Researcher: The target is a DUF5615 domain-containing protein from Archaea, with this sequence: MHFKLDENIPLRLERFLKTMNYSVSTVFSENISGINDTDLLSLCTKEDFILVTLDKDFVNLSSVQAHAGIIILRLRSQGIRAVIDAFERIVEKIPLQRAKNHVVIVEEHSIKIRR

The starting minibinder is: NPYEVSAEELAELKALYLEAKAKKEDEYEYIFIAGGSVYDGLTEYFNFLANLREKSKAGELSAEELKDFREWFDDFKEFLKDELQ

Predicted complex (target, then binder):
Amino acid sequence: MHFKLDENIPLRLERFLKTMNYSVSTVFSENISGINDTDLLSLCTKEDFILVTLDKDFVNLSSVQAHAGIIILRLRSQGIRAVIDAFERIVEKIPLQRAKNHVVIVEEHSIKIRR
Amino acid sequence: NPYEVSAEELAELKALYLEAKAKKEDEYEYIFIAGGSVYDGLTEYFNFLANLREKSKAGELSAEELKDFREWFDDFKEFLKDELQ
Repeated sequence: MHFKLDENIPLRLERFLKTMNYSVSTVFSENISGINDTDLLSLCTKEDFILVTLDKDFVNLSSVQAHAGIIILRLRSQGIRAVIDAFERIVEKIPLQRAKNHVVIVEEHSIKIRR
Repeated sequence: NPYEVSAEELAELKALYLEAKAKKEDEYEYIFIAGGSVYDGLTEYFNFLANLREKSKAGELSAEELKDFREWFDDFKEFLKDELQ
């Protein structure tokens, strides 16, 4: 299971996930960072990658386009501490395997898993 | 006390929460998180919040804890309003 981190995800989350023995990578430089949402999701789906993003527009896109899993971080504070704390809560409370082929929305007060 | 959460404010938050949950319940499984714990039910979640408010009234929270609770409360309320849009 591999996680693809969108361009806006702090690089420290990649390190945290690697420390937890997850397979993870980031989008490539500005050529990848300029990729539109549809093409990014298609790439992740083709490679069987779970996309990790700050962009809630992927919730609507996931309703009309196939995906291999999407984790959306909807945090009011998007600093590195808030992001790491959010992932620690997920890891403690649910297996990240539940993100496979699902939409997971991570918030300060809840985790939502789309049925 | 400018940071104290009133009973009326907690009732408003609960009403917003119930409305947001009802709107989204068929689409999403919700896992609630407060104080490092997962709450499986509405009753337990709001009992925790009510207990935190009672500690505030009793003077059992530090100034920093009061501020943290107010900020958390305001953030959660704004989140719920966004869910209802």

Modeller: All the structures and binding outcomes here are model predictions, not measurements.

Researcher: Binder Gly36 hydrogen-bonds through its backbone to target Lys93, and binder Glu83 forms salt bridges with target Arg74 and Lys112, near Glu107. Is binding gained or reduced with glycine 36 to tryptophan plus glutamate 83 to serine?

Modeller: Predicted binding is reduced, with no reliable pose. Tryptophan may strain the loop, and serine gives up the charge pairing; either could be responsible.

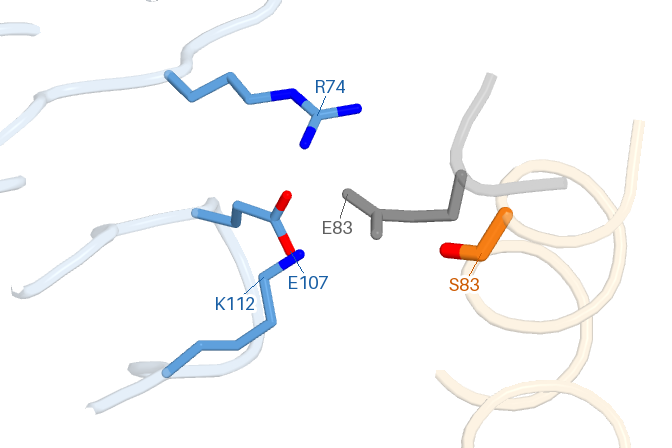
Glutamate 83 to serine beside target Arg74, Glu107 and Lys112, with the old side chain gray, the new one orange and target residues blue. These views use one predicted model apiece and draw its polar contacts as dashes; the text counts only contacts that most of the models share.

Researcher: Binder Glu27 rests against target Arg114 and makes a backbone hydrogen bond with Arg115; binder Tyr45 grazes target His109. Does glutamate 27 to aspartate with tyrosine 45 to glycine raise, lower or preserve binding?

Modeller: It lowers predicted binding, and the placement is uncertain. Aspartate has less reach, and glycine may destabilize the second helix.

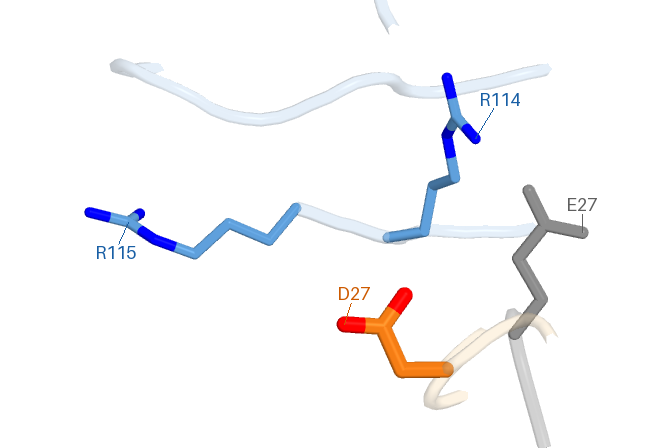
Glutamate 27 to aspartate, with target Arg114 and Arg115.

Researcher: Binder Asp26 brushes target Arg115, and binder Asp75 forms a salt bridge with target Arg76. Would aspartate 26 to asparagine plus aspartate 75 to glutamate disrupt binding?

Modeller: Yes, modelled binding suffers. Both substitutions are conservative, and without a trustworthy pose the cause is unclear.

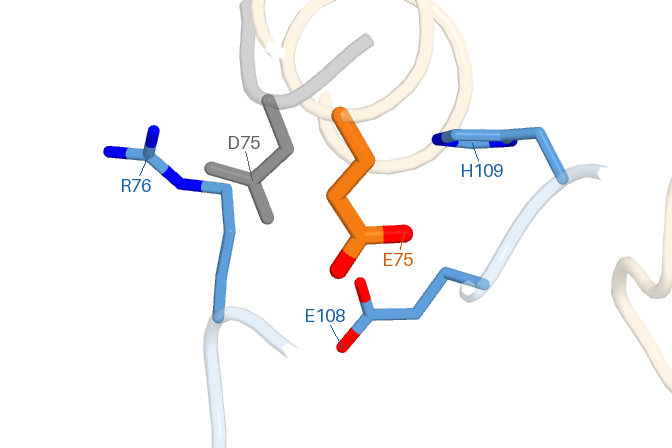
Aspartate 75 to glutamate, overlaid on the earlier pose, with target Arg76, Glu108 and His109.

Researcher: Binder Ile31 shares a backbone hydrogen bond with target Ile111. Does isoleucine 31 to histidine make the binder less effective?

Modeller: No, it is predicted to be about equally effective, though its pose is doubtful. Histidine could make the same backbone bond.

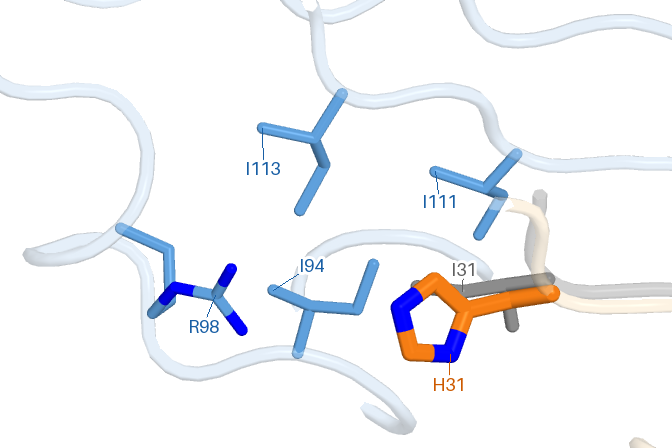
Isoleucine 31 to histidine, with target Ile94, Arg98, Ile111 and Ile113.

Researcher: Binder Phe76 lies against target His109, which binder Tyr45 only skims. Is binding gained or reduced with tyrosine 45 to glutamine and phenylalanine 76 to tyrosine?

Modeller: Reduced, in the prediction, with no dependable pose. Both variants lacking Tyr45 fare worse, so its ring may support the fold, but each has another substitution.

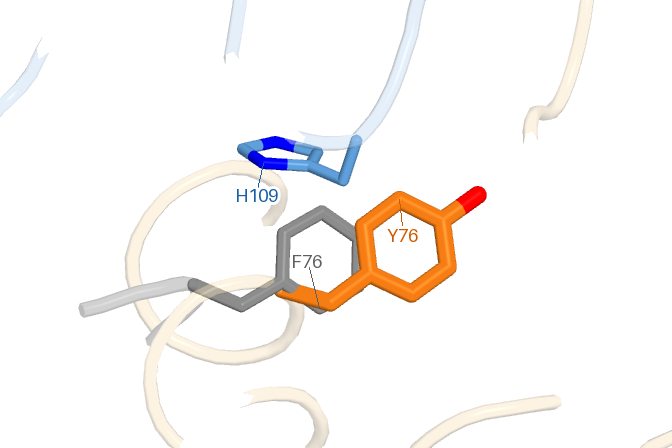
Phenylalanine 76 to tyrosine, with target His109.

Researcher: Binder Tyr30 packs against target Lys112, and binder Phe79 against target Glu107. Does tyrosine 30 to tryptophan with phenylalanine 79 to leucine raise, lower or preserve binding?

Modeller: It roughly preserves computed binding, although the pose is unresolved. Both positions keep large, mostly nonpolar side chains, which may suffice.

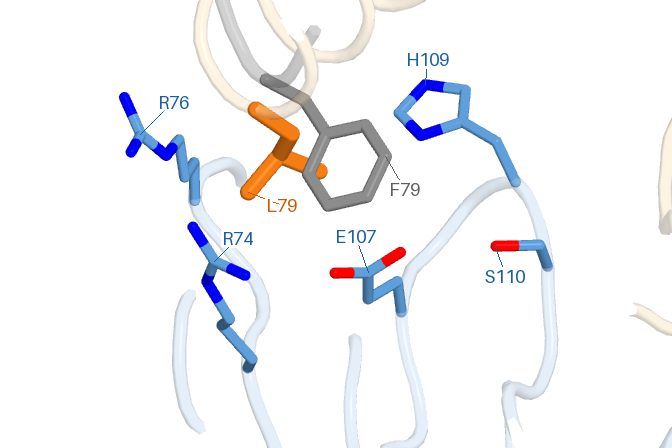
Phenylalanine 79 to leucine, with target Arg76, Glu107 and Ser110.

Researcher: Binder Glu25 lightly touches target Arg115, and binder Glu27 contacts target Arg114 and Arg115. Would glutamate 25 to leucine plus glutamate 27 to proline disrupt binding?

Modeller: Yes, it is expected to weaken, and no clear pose emerges. Two negative charges vanish near arginines, and proline may distort the backbone.

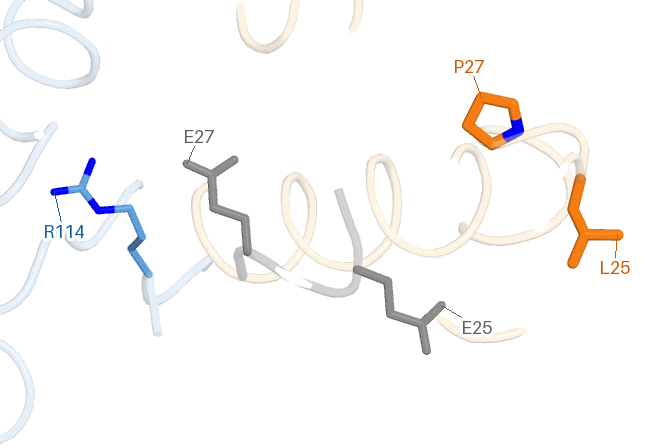
Glutamate 25 to leucine and glutamate 27 to proline, overlaid on the earlier pose, with target Arg114.

Researcher: Binder Tyr28 nestles against target Ile105, Lys112 and Arg114, while binder Gly36 bonds to target Lys93. Is the binder less effective with tyrosine 28 to aspartate and glycine 36 to tyrosine?

Modeller: Yes, less effective by prediction, with an uncertain placement. Losing the ring's packing could explain it, as could a bulky residue in the loop.

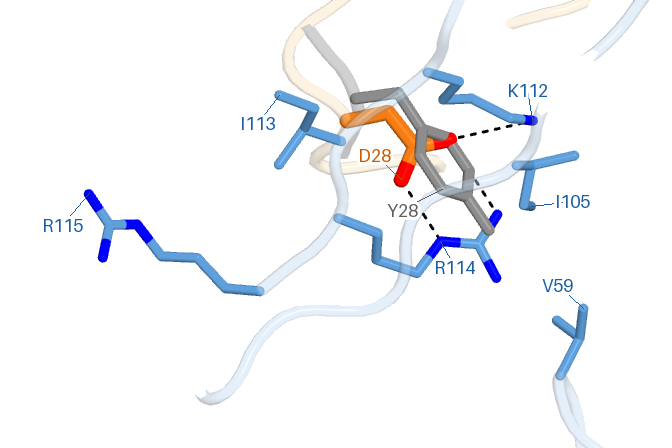
Tyrosine 28 to aspartate, with target Ile105, Lys112 and Arg114.

Researcher: At that same contact, is binding gained or reduced with tyrosine 28 to phenylalanine alone?

Modeller: Neither; predicted binding is about unchanged. The pose is unreliable, but the result suggests the hydroxyl is dispensable.

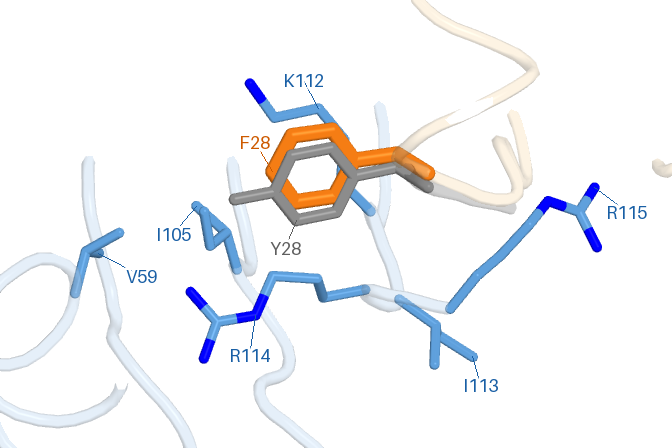
Tyrosine 28 to phenylalanine, with target Ile105, Lys112 and Arg114.

Researcher: Binder Asp82 just reaches target Arg74. Does aspartate 82 to lysine, together with tyrosine 28 to glutamine, raise, lower or preserve binding?

Modeller: It lowers modelled binding, without a convincing pose. Position 28 again loses its ring, but lysine might also repel target Arg74.

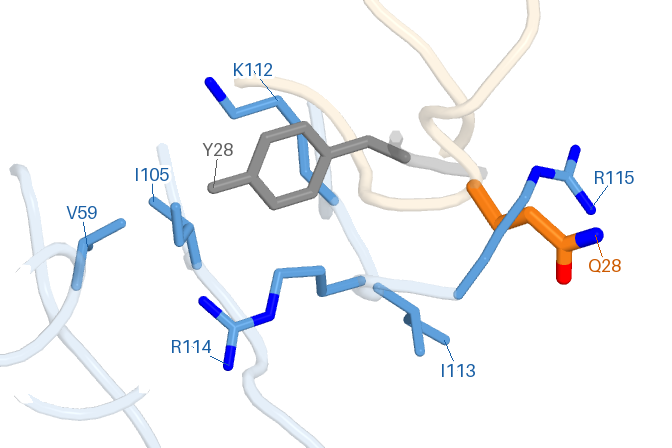
Tyrosine 28 to glutamine, overlaid on the earlier pose, with target Ile105, Lys112 and Arg114.

Researcher: Binder Tyr30 and Phe79 still meet target Lys112 and Glu107, respectively. Would tyrosine 30 to glutamine plus phenylalanine 79 to isoleucine disrupt binding?

Modeller: No, predicted binding improves, making this the best design so far. Gln30 still lies against target Lys112, while Ile79 only grazes target Arg76, Glu107 and Ser110. Binder Asp82 gains a salt bridge to target Arg76, the packing of binder Ile31 and Ile33 shifts, and binder Glu27 loses its backbone bond. The gain may reflect this resettling.

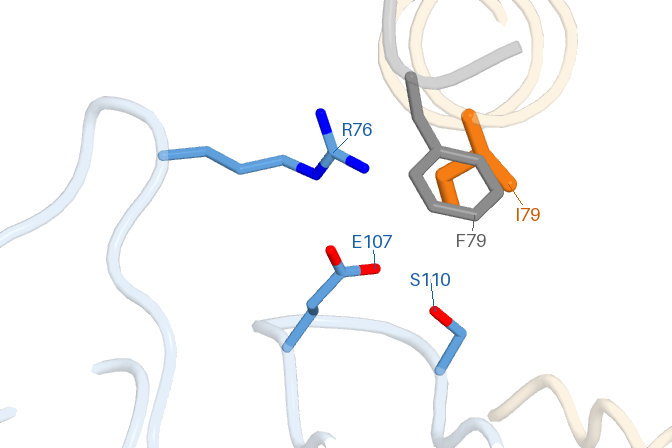
Phenylalanine 79 to isoleucine, the old binder overlaid on the new pose, with target Arg76, Glu107 and Ser110.

Researcher: Binder Ile31 now packs against target Ile94 and Ile111, keeping its backbone bond; binder Asp40 has no lasting target contact. Do isoleucine 31 to histidine and aspartate 40 to asparagine make the binder less effective?

Modeller: No, it is predicted to be more effective, and both carry forward. His31 keeps those contacts, Asn40 stays off the interface, and binder Glu29 adds packing against target Ile113. The contacts explain little. Histidine alone was neutral earlier, but in a different background, so credit can't be assigned.

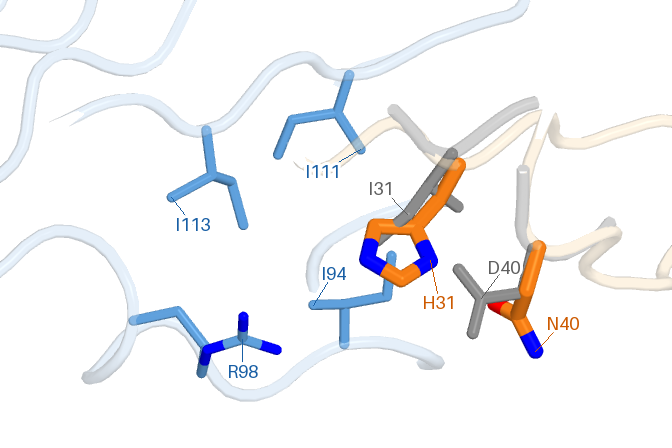
Isoleucine 31 to histidine and aspartate 40 to asparagine, with target Ile94, Arg98, Ile111 and Ile113.

Researcher: Binder Glu29 forms a salt bridge with target Arg98, plus packing and a backbone bond with target Ile113. Is binding gained or reduced with glutamate 29 to arginine?

Modeller: Sharply reduced in the prediction, with no credible pose. A likely reason is that attraction to target Arg98 becomes repulsion.

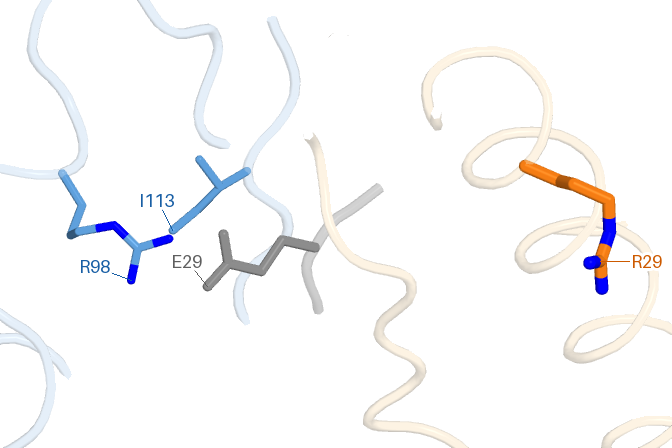
Glutamate 29 to arginine, overlaid on the earlier pose, with target Arg98 and Ile113.

Researcher: Binder Glu71, in the third helix, hydrogen-bonds to target His109. Does glutamate 71 to phenylalanine raise, lower or preserve binding?

Modeller: It about preserves expected binding, so Glu71 stays. Phe71 packs against target His109, binder Asp75 takes up a hydrogen bond there, and binder Glu27 regains its backbone bond. These exchanges apparently balance.

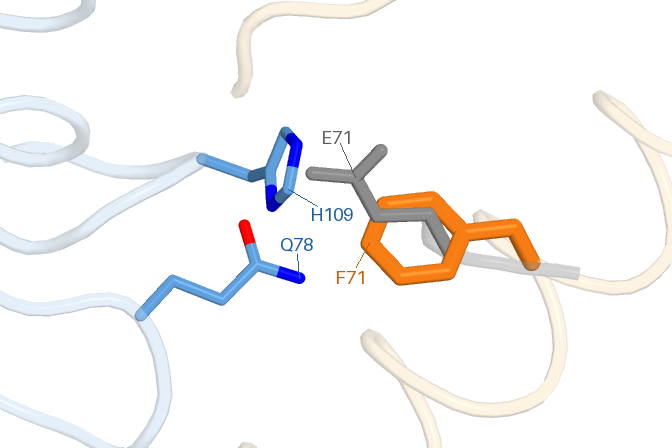
Glutamate 71 to phenylalanine, with target Gln78 and His109.

Researcher: Would glutamate 29 to leucine, facing target Arg98 and Ile113, disrupt binding?

Modeller: Yes, predicted binding falls steeply, and the pose becomes uncertain. Leucine is uncharged, so losing the salt bridge seems enough, even without repulsion.

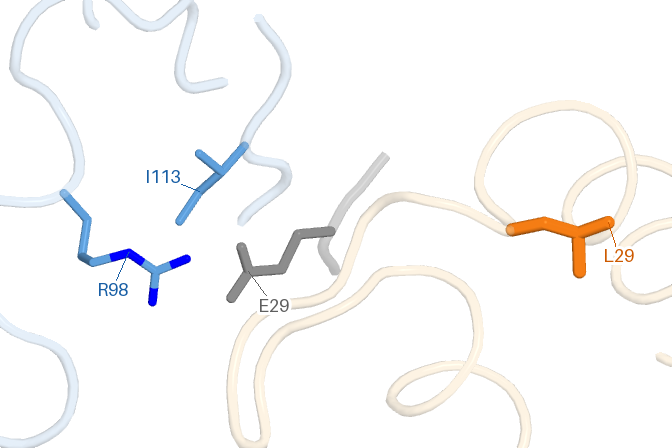
Glutamate 29 to leucine, overlaid on the earlier pose, with target Arg98 and Ile113.

Researcher: Binder Asp75 now sits against target His109, near the like-charged Glu108. Is the binder less effective with aspartate 75 to histidine plus glutamate 29 to leucine?

Modeller: Yes, far less effective than the best design so far, by prediction, and without a reliable pose. Leu29 alone does similar damage, so this says little about histidine.

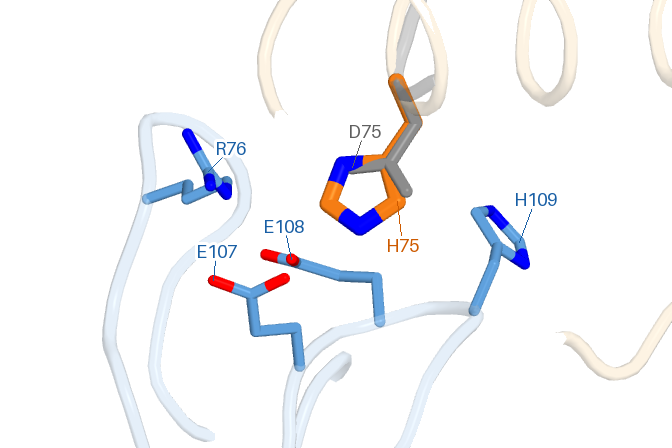
Aspartate 75 to histidine, overlaid on the earlier pose, with target Arg76, Glu108 and His109.

Researcher: Binder Gln30 now only skims target Ser110, Ile111 and Lys112. Is binding gained or reduced with glutamine 30 to tyrosine?

Modeller: Gained, in the model, and the reversion is kept. Tyr30 packs against target Lys112, as does binder Glu83, while binder Glu25 and Glu27 gain backbone bonds to target Arg115. The ring probably covers lysine's hydrocarbon stem better than glutamine does.

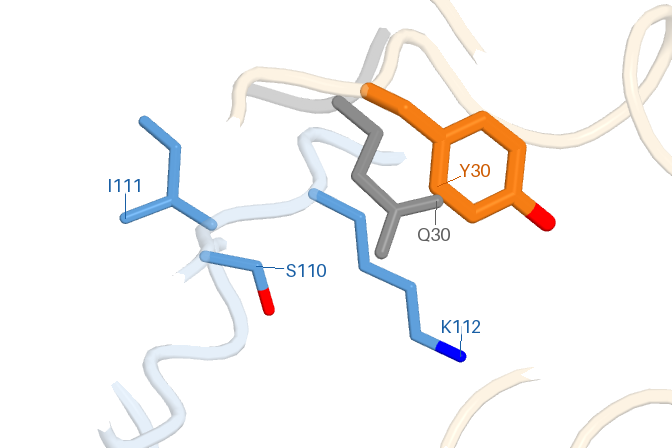
Glutamine 30 to tyrosine, with target Ser110, Ile111 and Lys112.

Researcher: Binder Ser37 has no persistent target contact, and binder Ile79 now rests on target Glu107. Does serine 37 to lysine with isoleucine 79 to phenylalanine raise, lower or preserve binding?

Modeller: It raises predicted binding, giving the best design so far. Lys37 makes no steady contact, and Phe79 packs against target Ser110. Binder Ile33 adds packing on target Ala86 and a hydrogen bond to His109, and binder Asp75 no longer crowds target Glu108. A better fit may explain it, but neither substitution is isolated.

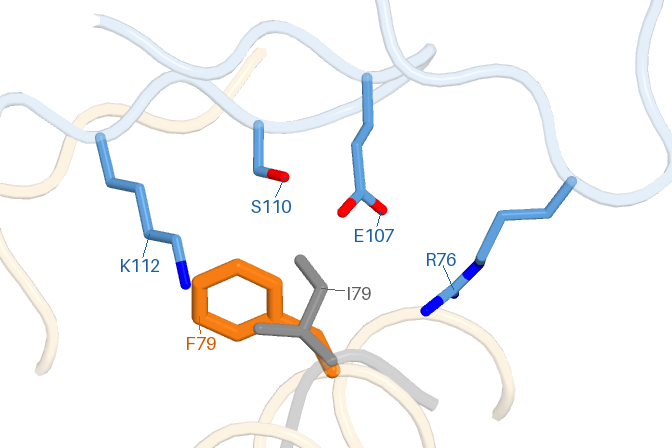
Isoleucine 79 to phenylalanine, with target Arg76, Glu107, Ser110 and Lys112.

Researcher: Binder Trp72 makes only glancing contact with target His109. Would tryptophan 72 to tyrosine disrupt binding?

Modeller: No, computed binding looks undisturbed, and Trp72 stays. Tyr72 packs against target His109, so either ring seems acceptable.

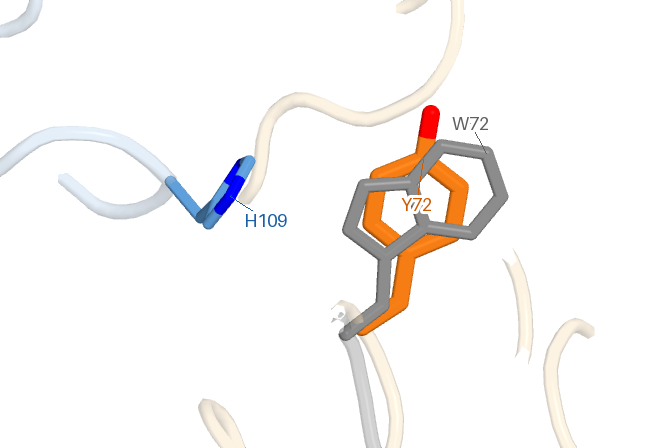
Tryptophan 72 to tyrosine, with target His109.

Researcher: Which design is best overall?

Modeller: The one with His31, Lys37 and Asn40, its only differences from the start. Its predicted binding is far better, and its modelled interface is confident: NPYEVSAEELAELKALYLEAKAKKEDEYEYHFIAGGKVYNGLTEYFNFLANLREKSKAGELSAEELKDFREWFDDFKEFLKDELQ

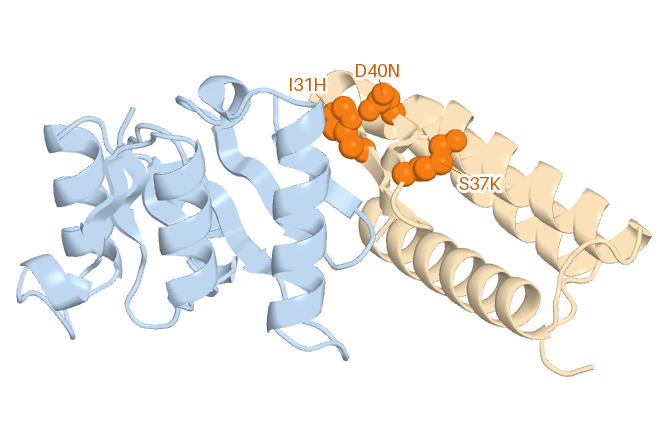
The final complex, with the target pale blue, the binder pale orange and side chains that differ from the start as orange spheres.

Researcher: What does this target want from a binder?

Modeller: The predictions favor a strand running along the target's edge, with binder residues 29, 31 and 33 backbone-bonded to target Ile113, Ile111 and His109. The clearest preference is glutamate at binder position 29, opposite target Arg98. Tyrosine beats glutamine at 30, against target Lys112, and an aromatic ring appears useful at 28. Histidine fits at 31, while nonpolar binder Ile33 and Val38 cover the target helix from Ala86 to Lys93.

On the binder's third helix, the favored design has Phe79 against target Ser110, and acidic Asp82 and Glu83 pairing with target Arg74, Arg76 and Lys112. Positions 71 and 72 tolerate some change.

Above all, the predictions argue against a positive or nonpolar residue at binder position 29. More tentatively, since the evidence comes from paired substitutions, they discourage bulky residues at 36, replacing Glu27 or Tyr45, and removing the acids at 82 and 83.